Biochemist: The target is a sulfotransferase family 2 domain-containing protein from Phaeodactylibacter sp.
Target sequence: MKLFRDLSSIFKGKEAASANQMYPELLCIHIPKTAGRTFRQALKCHYGEDGVLTLDHQFLKKRNETLEDYPVRNYPVVHGHLFFDQLQPFATPASRWITWLRHPVERVLSNYFFYCTNGYVTRKKKDPHLQLMTLEEYVHLPKKRNVMTRFLGELQLRDCFFVGLQEHYSEDLGQLAKKLNWSLPVEHFQLRINVNSSKPNLHQAISKDSRQVIAALNTEDMALYEEATWLRSQGYWRPRFLT
Starting minibinder: MDKEKVKKLVYKLHDKLDKMLPDDGDVKIPGVFLTKDSIIIPIIIIIPDPDNPGEFIETDIMLNLTIEELEEYIDSL

Predicted structure:
């Protein structure tokens, strides 16, 4: 009985603090094959494991669940493969939108390579799951086109508290950390790359013609990335020196 | 591209490379990627370092071959 009373007191204190907070404070859309895993670790470093709700839209779909089945408003941070439309009902006026973008061709290639690494061959195992979908087949799948635009939906880049570019991860995380008044260990400023899906040599093996086809299939994402690059160049998301 | 043939060639490639290695070596093929006209096969080879006993050398090879070139490569091993 004493233990349950003590736990109840702890939960009531936390609930009271959460009820007085404008949770979630950060709404982080993790677009697949951008800097999401590395950024999630930085979030957990600052907010703790229990401060970051990590969800995936396909996980929710597989379980026949929505965000309403989760205590979203008890978390200062929500992060994951979630669409803007799924998160928007939980936003408050104080909620801050954060996302990371990547050059669309590089993002699509990384996604293809990751898709194909579900199988491997070693001395111990000849994996029956060796995936042999061609790049041409993959990039023409409707669900693999304009993925960044689809995740952001109606969220405008100008309305984000911060938009980072994977190509500039260390610098952009530093600017975000300043805006949020974070102190992060230096190891969090290194982009963590999925070795099997993001190897530079694999991307270099893809022809210019194939890259042009991918760009033509992802024109909305190309325009989105160009807008982000322009806004970043103008210092749109830089820290402001305000007291 | 004949995907079943590619699968058989990849297994044959691995088998031949593995037989060329010492017992404490290893060959890993983490995935296979198919482009328009070619097959991209990353290969990780781990062998004992002859100059530093107890240590290993990791060599990364990336093949980018047509199916015919892959057959010729395997036959040359």
């Amino acid at each position: 009985m004493k233990l349950f009373r003590d736990l109840s007191s702890i939960f009531k204190g936390k609930e009271a603090a959460s009820a007085n907070q404008m949770y979630p404070e950060l709404l982080c859309i993790h677009i697949p094959k951008t800097a999401g895993r590395t950024f999630r670790q930085a979030l957990k470093c600052h907010y703790g494991e229990d401060g970051v709700l990590t969800l995936d839209h396909q996980f929710l779909k597989k379980r026949n669940e929505t965000l309403e089945d989760y205590p979203v408003r008890n978390y200062p941070v929500v992060h994951g493969h979630l669409f803007f439309d799924q998160l928007q009902p939980f936003a408050t006026p104080a909620s801050r939108w954060i996302t990371w973008l990547r050059h669309p061709v590089e993002r699509v290639l990384s996604n293809y390579f990751f898709y194909c690494t579900n199988g491997y061959v070693t001395r111990k195992k000849k994996d029956p799951h060796l995936q042999l979908m061609t790049l041409e087949e993959y990039v023409h799948l409707p669900k693999k086109r304009n993925v960044m635009t689809r995740f952001l939906g109606e969220l405008q880049l100008r309305d984000c508290f911060f938009v980072g570019l994977q190509e500039h991860y260390s610098e952009d995380l530093g600017q975000l950390a300043k805006k949020l008044n974070w102190s992060l260990p230096v190891e969090h400023f290194q982009l963590r790359i999925n070795v099997n899906s993001s190897k530079p040599n694999l991307h270099q093996a893809i022809s210019k013609d194939s890259r042009q086809v991918i760009a033509a299939l992802n024109t909305e994402d190309m325009a989105l990335y160009e807008e982000a690059t322009w806004l970043r160049s103008q210092g749109y998301w830089r820290p402001r020196f305000l007291t | 591209m004949d995907k079943e043939k590619v699968k058989k060639l990849v297994y044959k490639l691995h088998d031949k490379l593995d037989k060329m290695l010492p017992d404490d070596g290893d060959v890993k093929i983490p995935g296979v990627f198919l482009t328009k006209d070619s097959i991209i096969i990353p290969i990780i080879i781990i062998i004992p370092d002859p100059d530093n006993p107890g240590e290993f050398i990791e060599t990364d090879i990336m093949l980018n071959l047509t199916i015919e070139e892959l057959e010729e490569y395997i036959d040359s091993l």
Every structure and every binding outcome discussed here is computed; nothing has been measured. The first variant is D18E/V27I/I40F, with substitutions in helix 1, strand 1 and strand 2. How does it fare against the starting design, our first baseline?

Structural biologist: It is predicted to be harmful, so the baseline stands. There, binder Asp18 forms a salt bridge with target Arg123, Val27 lies loosely beside the same arginine, and Ile40 grazes Leu202, Ala205 and Ile206. The variant has no reliably modelled pose. Glu18 keeps the negative charge, so the contacts don't explain the loss.

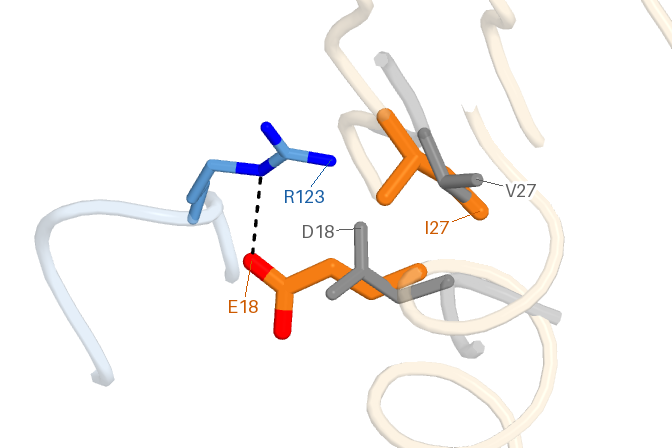
Close-up of binder substitutions D18E and V27I, with old side chains gray, new ones orange and target Arg123 blue. Each close-up shows one of several predicted models, with close polar atoms joined by dashes; the text counts only contacts that most of the models share.

Biochemist: Next is P22S/G25D, two substitutions in the loop after helix 1. What happens?

Structural biologist: A predicted loss, and the baseline is kept. The backbones of binder Pro22 and Gly25 both hydrogen-bond to target Arg123, and the variant gives no dependable pose in which to find those bonds. An aspartate near an arginine looks favorable by charge alone, so the reason stays open.

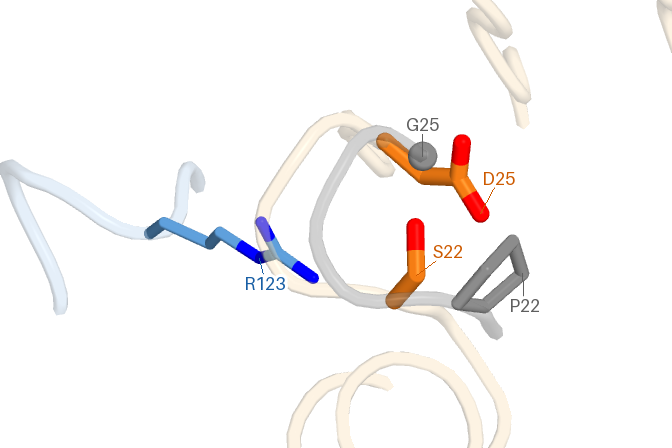
Close-up of binder substitutions P22S and G25D beside target Arg123.

Biochemist: D23R/F33W/I44L changes two loop residues and one in strand 2. Does it help?

Structural biologist: No, it is predicted to be strongly harmful. In the baseline, which remains in place, Asp23 offers a backbone hydrogen bond to target Arg123, and Phe33 sits against Tyr112, Phe113, Cys116, Thr117 and Leu202. Ile44 has no steady contact. The model loses its confident placement, perhaps partly because Arg23 brings a second positive charge towards Arg123.

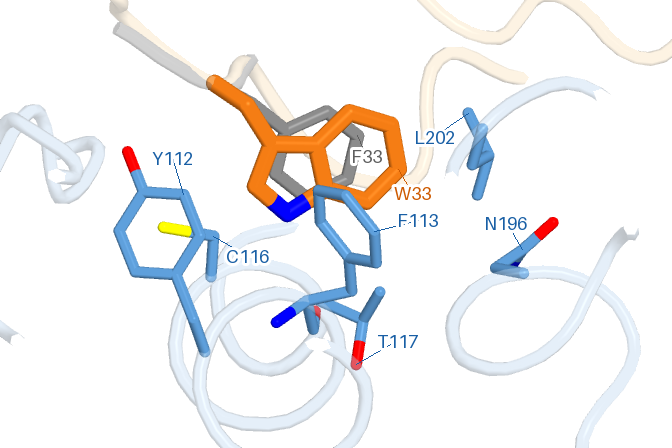
Close-up of binder substitution F33W near target Tyr112, Phe113, Cys116, Thr117, Asn196 and Leu202.

Biochemist: L21E/F33I changes two loop positions. What is predicted?

Structural biologist: Affinity is predicted to increase by a large margin, so this variant becomes the baseline. Ile33 still rests on target Tyr112, Phe113 and Cys116 but gives up Thr117 and Leu202. Residue 21 only grazes Arg123 before and after. Elsewhere, binder His14 gains a hydrogen bond to the backbone of Val121 and Lys28 reaches Tyr120, while Val32 loses its hold on Leu132. A smaller greasy side chain may suit position 33 better than a bulky aromatic one, though the two substitutions aren't separated.

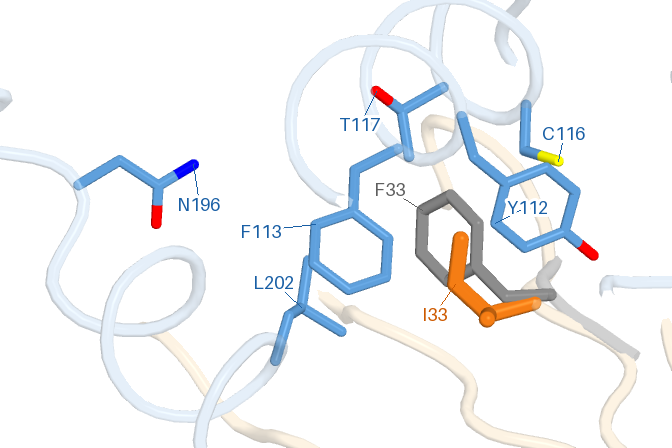
Close-up of binder substitution F33I near target Tyr112, Phe113, Cys116, Thr117, Asn196 and Leu202.

Biochemist: On that baseline, consider V27P/P42I/M62S, with one substitution in each strand.

Structural biologist: It is expected to hurt badly and is not carried forward. Binder Met62 lies on target Asn201 and Leu202, while Val27 and Pro42 make only light contacts. The variant has no trustworthy pose. Serine is smaller and more polar than methionine, which may cost greasy contact with Leu202, but any of the three could contribute.

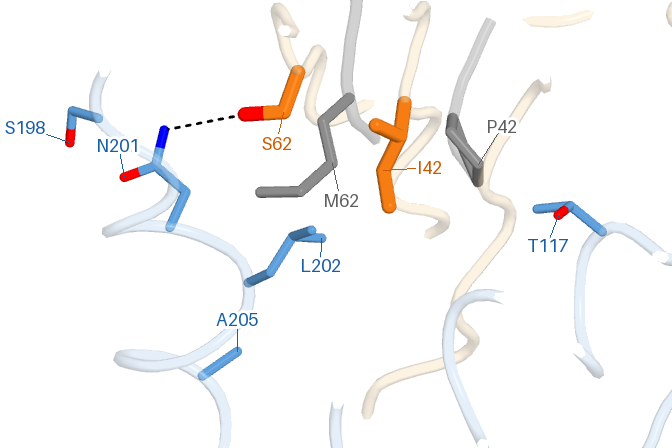
Close-up of binder substitutions M62S and P42I near target Thr117, Ser198, Asn201, Leu202 and Ala205.

Biochemist: E21I/D24E/V32P makes three loop substitutions. Better or worse?

Structural biologist: A predicted gain, and the new baseline. Ile21 now settles on target Arg123, and Pro32 on Leu132, where Val32 had only a glancing touch. Glu24 stays peripheral, as Asp24 was. Binder Lys7, Tyr11 and Pro30 also pick up contacts with Leu132, Asp127 and Thr117, at the price of His14's hydrogen bond. Added nonpolar contact at 21 and 32 is a plausible reason, but the credit is shared.

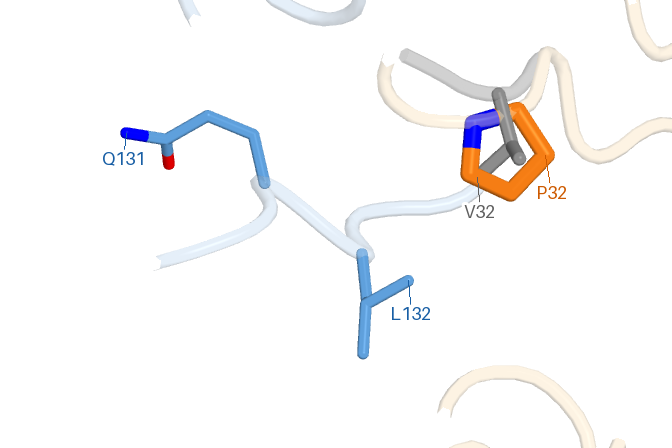
Close-up of binder substitution V32P near target Gln131 and Leu132.

Biochemist: I21T/K28F/G31N touches two loop positions and strand 1. What does the prediction say?

Structural biologist: Strongly harmful, so the baseline holds. That is striking, because Asn31 gains contacts with target Cys116, Gly119, Leu130 and Gln131, and Phe28 keeps Tyr120 and Thr122. Thr21 trades its side-chain contact with Arg123 for a backbone hydrogen bond, and binder Pro30 lets go of Thr117 and Tyr120. The contacts don't account for so large a loss.

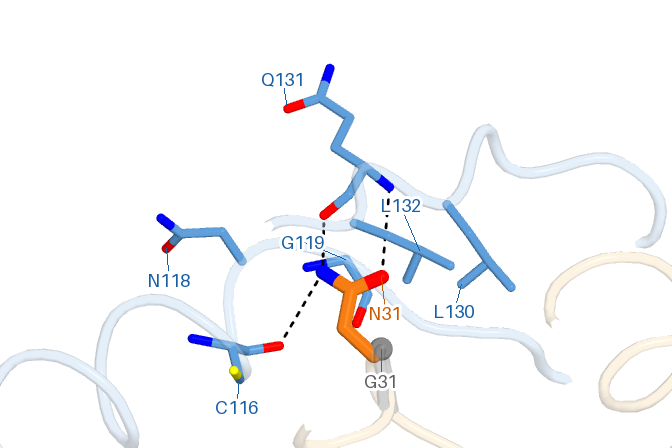
Close-up of binder substitution G31N near target Cys116, Asn118, Gly119, Leu130, Gln131 and Leu132.

Biochemist: Y11F/E58Q removes a hydroxyl in helix 1 and a charge in strand 3. Is either tolerated?

Structural biologist: Together they are predicted to be harmful, and the baseline is unchanged. Tyr11's side chain hydrogen-bonds to the backbone of target Pro128; Phe11 keeps the surrounding contacts but cannot make that bond. Gln58 also loses a faint contact with Asn196. The missing hydroxyl is the likelier cause, though not an isolated one.

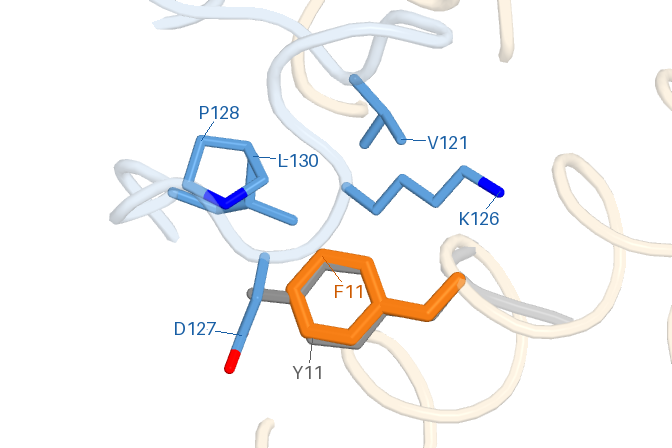
Close-up of binder substitution Y11F near target Val121, Lys126, Asp127, Pro128 and Leu130.

Biochemist: P32G/L34R/M62K alters two loop residues and one in strand 3.

Structural biologist: Predicted affinity decreases sharply, and the baseline stays. Its Pro32 sits on target Leu132; Leu34 covers Leu132 and Thr134 and makes backbone hydrogen bonds to Tyr112 and Leu135; Met62 touches Asn201 and Leu202. None of this can be read from the variant, whose pose is unreliable. Placing charged arginine and lysine at greasy contacts probably hurts.

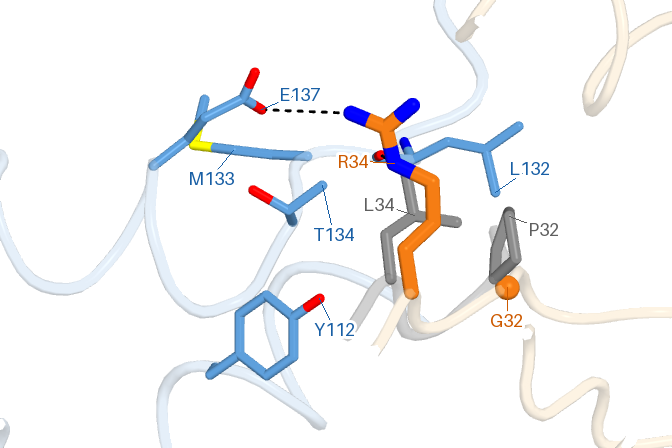
Close-up of binder substitutions L34R and P32G near target Tyr112, Leu132, Met133, Thr134 and Glu137.

Biochemist: V6I/P32A/E58K has substitutions in helix 1, the loop and strand 3. How does it compare?

Structural biologist: It is predicted to be much worse, so it is dropped. Ile6 gains contact with target Leu132, but Ala32 merely grazes that residue. Binder Tyr11 loses its hydrogen bond to Pro128, and Gly31 its backbone pairing with Gly119. Lys58 has no steady contact. Alanine's smaller size may weaken the contact at 32, but that alone hardly explains the size of the drop.

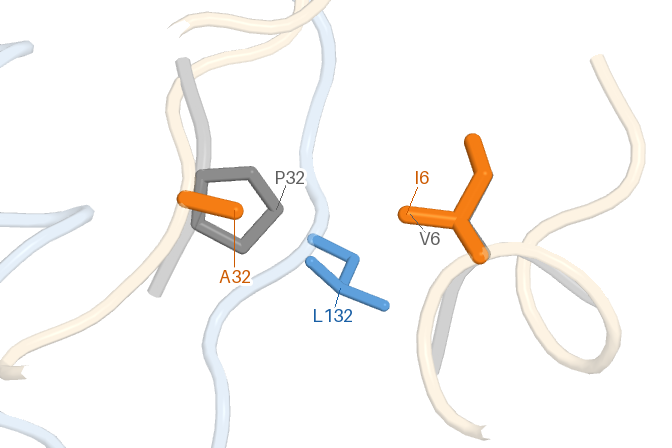
Close-up of binder substitutions P32A and V6I near target Leu132.

Biochemist: I33V/L34A/D60S trims two neighboring loop side chains and changes one in strand 3.

Structural biologist: A large predicted loss; the baseline survives. Ile33 contacts target Tyr112, Phe113 and Cys116, and Leu34 covers Leu132 and Thr134, whereas Asp60 is marginal. The variant yields no firm pose. Both loop substitutions shrink greasy side chains, which may leave the contacts underfilled.

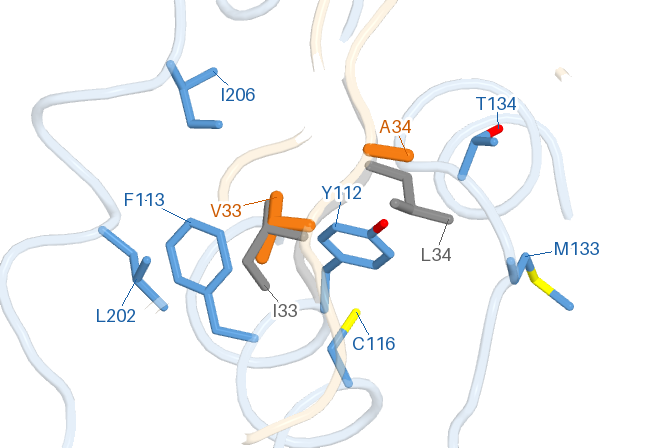
Close-up of binder substitutions L34A and I33V near target Tyr112, Phe113, Cys116, Met133, Thr134, Leu202 and Ile206.

Biochemist: I21L/P22D/P30S stays entirely within the loops. What is the outcome?

Structural biologist: It is expected to hurt, and the baseline is retained. Leu21 and Asp22 both lose their hold on target Arg123, as does binder Asp23's backbone. Ser30 keeps Thr117 but not Tyr120. Asp26 gains a salt bridge with Arg123, which evidently doesn't compensate. Serine's smaller, more polar side chain may explain the lost Tyr120 contact.

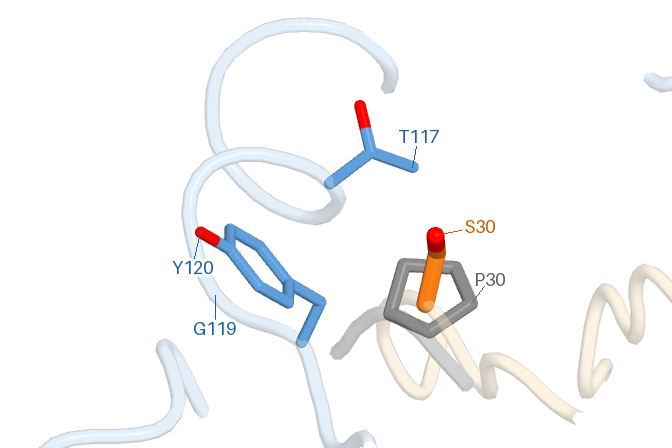
Close-up of binder substitution P30S near target Thr117, Gly119 and Tyr120.

Biochemist: K7R/V27L/P42M substitutes one residue in helix 1, one in strand 1 and one in strand 2.

Structural biologist: This is predicted to be helpful, and it becomes the baseline. Met42 now rests on target Leu202, where Pro42 made only a slight contact with Ser198. Arg7 keeps Leu132, and Leu27 stays peripheral. Binder His14 and the backbone of Ile21 both gain contact with Arg123. Methionine's longer greasy side chain may help at 42, but the gain belongs to the trio.

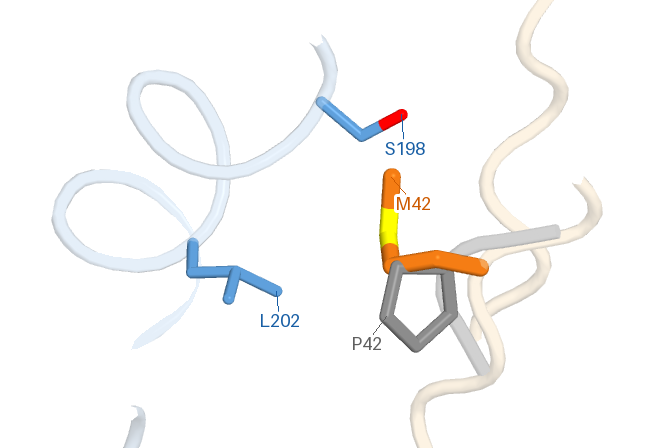
Close-up of binder substitution P42M near target Ser198 and Leu202.

Biochemist: D23Q/P30K/D60Q removes two negative charges and adds a positive one.

Structural biologist: It is predicted to be strongly harmful, so the baseline remains. Gln23 loses the backbone hydrogen bond to target Arg123, and binder Gly31 loses its pairing with Gly119. Lys30 still touches Thr117 and Tyr120, and Gln60 even gains Lys199. Less negative charge near Arg123 may contribute, but the contacts leave much unexplained.

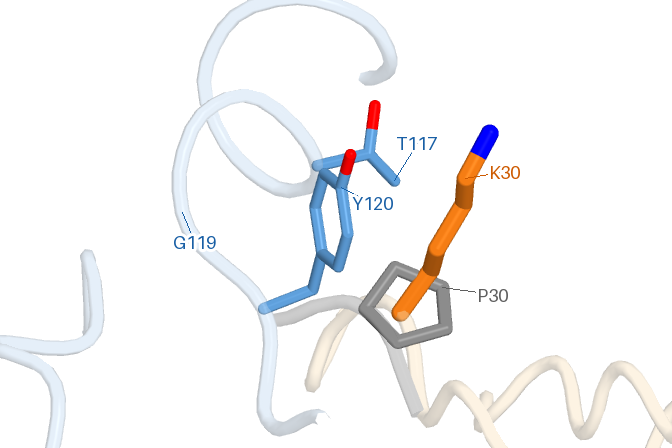
Close-up of binder substitution P30K near target Thr117, Gly119 and Tyr120.

Biochemist: R7K/D60P/M62E reverses one earlier substitution and changes two strand 3 positions.

Structural biologist: A predicted loss, leaving the baseline as it was. Lys7 holds target Leu132 just as Arg7 does, and residue 60 makes no steady contact either way. Glu62 keeps only a trace of Met62's contact with Asn201. Swapping a greasy side chain for a charged one is a reasonable suspect, though not a proven one.

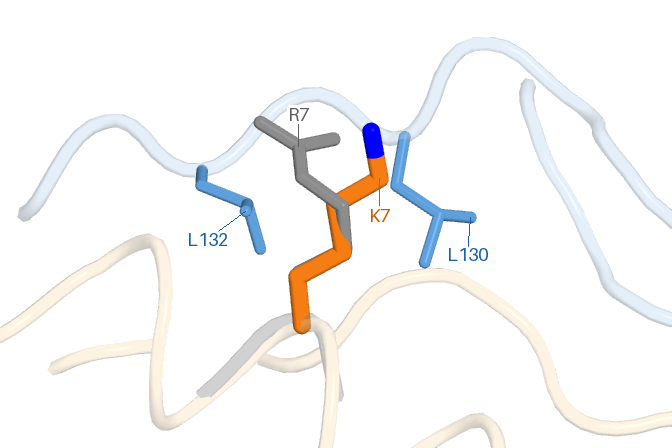
Close-up of binder substitution R7K near target Leu130 and Leu132.

Biochemist: I29H/T35I/I40V covers two loop positions and strand 2.

Structural biologist: Predicted affinity falls steeply, and the variant is set aside. His29 keeps the backbone pairing with target Val121 and adds side-chain contact; Ile35 gains Leu135 and Ile206. Yet binder His14 and Asp23 lose contacts with Arg123, and Gly31 loses Gly119. Why the local gains come with such a loss isn't clear from the contacts.

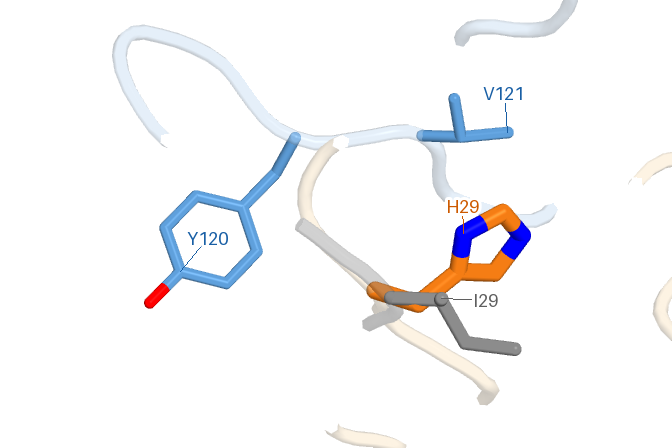
Close-up of binder substitution I29H near target Tyr120 and Val121.

Biochemist: H14R/D18K/P30F puts two positive charges on helix 1 and an aromatic ring in the loop.

Structural biologist: It is predicted to be severely harmful, and the baseline stands. Asp18 bridges target Arg123 and Lys126, and His14 lies on Val121, Thr122 and Arg123; Arg14 and Lys18 keep no steady contact. Phe30 swaps Tyr120 for Leu202. Repulsion between like charges is a likely reason.

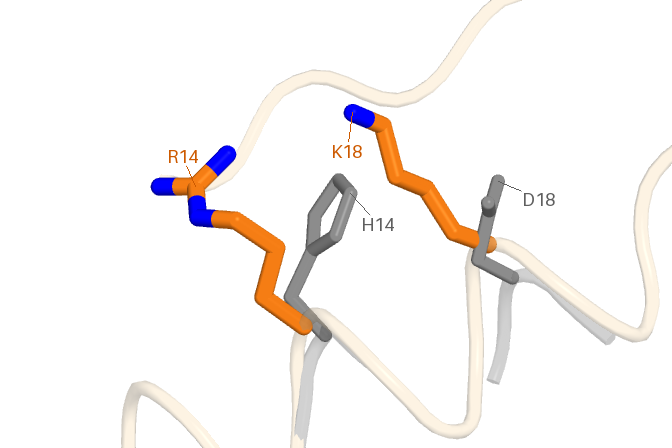
Close-up of binder substitutions H14R and D18K, with the old binder laid onto the new pose and no target residue close enough to be drawn.

Biochemist: Which design is the best overall?

Structural biologist: The K7R/V27L/P42M variant, which also carries L21I, D24E, V32P and F33I relative to the start. Its predicted improvement over the starting design is large.
Final design: MDKEKVRKLVYKLHDKLDKMIPDEGDLKIPGPILTKDSIIIMIIIIIPDPDNPGEFIETDIMLNLTIEELEEYIDSL

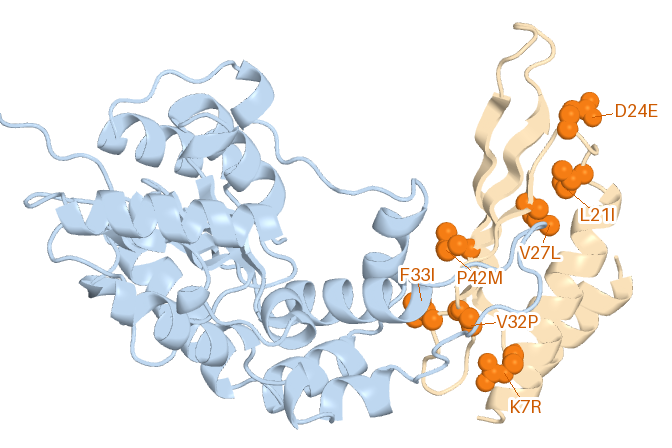
The whole final complex, target pale blue and binder pale orange, with side chains that differ from the start as orange spheres.

Biochemist: What does this target want from a binder?

Structural biologist: The predictions favor three things.

First, negative charge and an intact loop around target Arg123. Asp18 suits Arg123 and Lys126, while the backbones of residues 21, 22, 23 and 25 hydrogen-bond to Arg123. Avoid positive charge at 18 and 23. Even the like-charged D18E sits in a losing variant, so charge isn't the whole story.

Second, greasy side chains of the right size. Ile33 faces Tyr112, Phe113, Cys116 and Leu202; tryptophan and valine there both occur in losing variants. Leu34 covers Leu132 and Thr134, and neither arginine nor alanine replaces it successfully. Proline at 32 is favored over glycine or alanine, and isoleucine at 21 over threonine or leucine. Methionine is favored at 42, and at 62 over serine, lysine or glutamate. These substitutions came in groups, so each preference is provisional.

Third, a few specific polar contacts. Tyr11 is best kept for its hydrogen bond to the backbone of Pro128. Lys3, never varied, pairs with Glu137 and bonds to the backbone of Leu132. Pro30 and Gly31 also look worth keeping, since every variant that changes them is predicted to lose.

Finally, don't judge a substitution by contacts gained: G31N and T35I both add them within variants predicted to be much worse.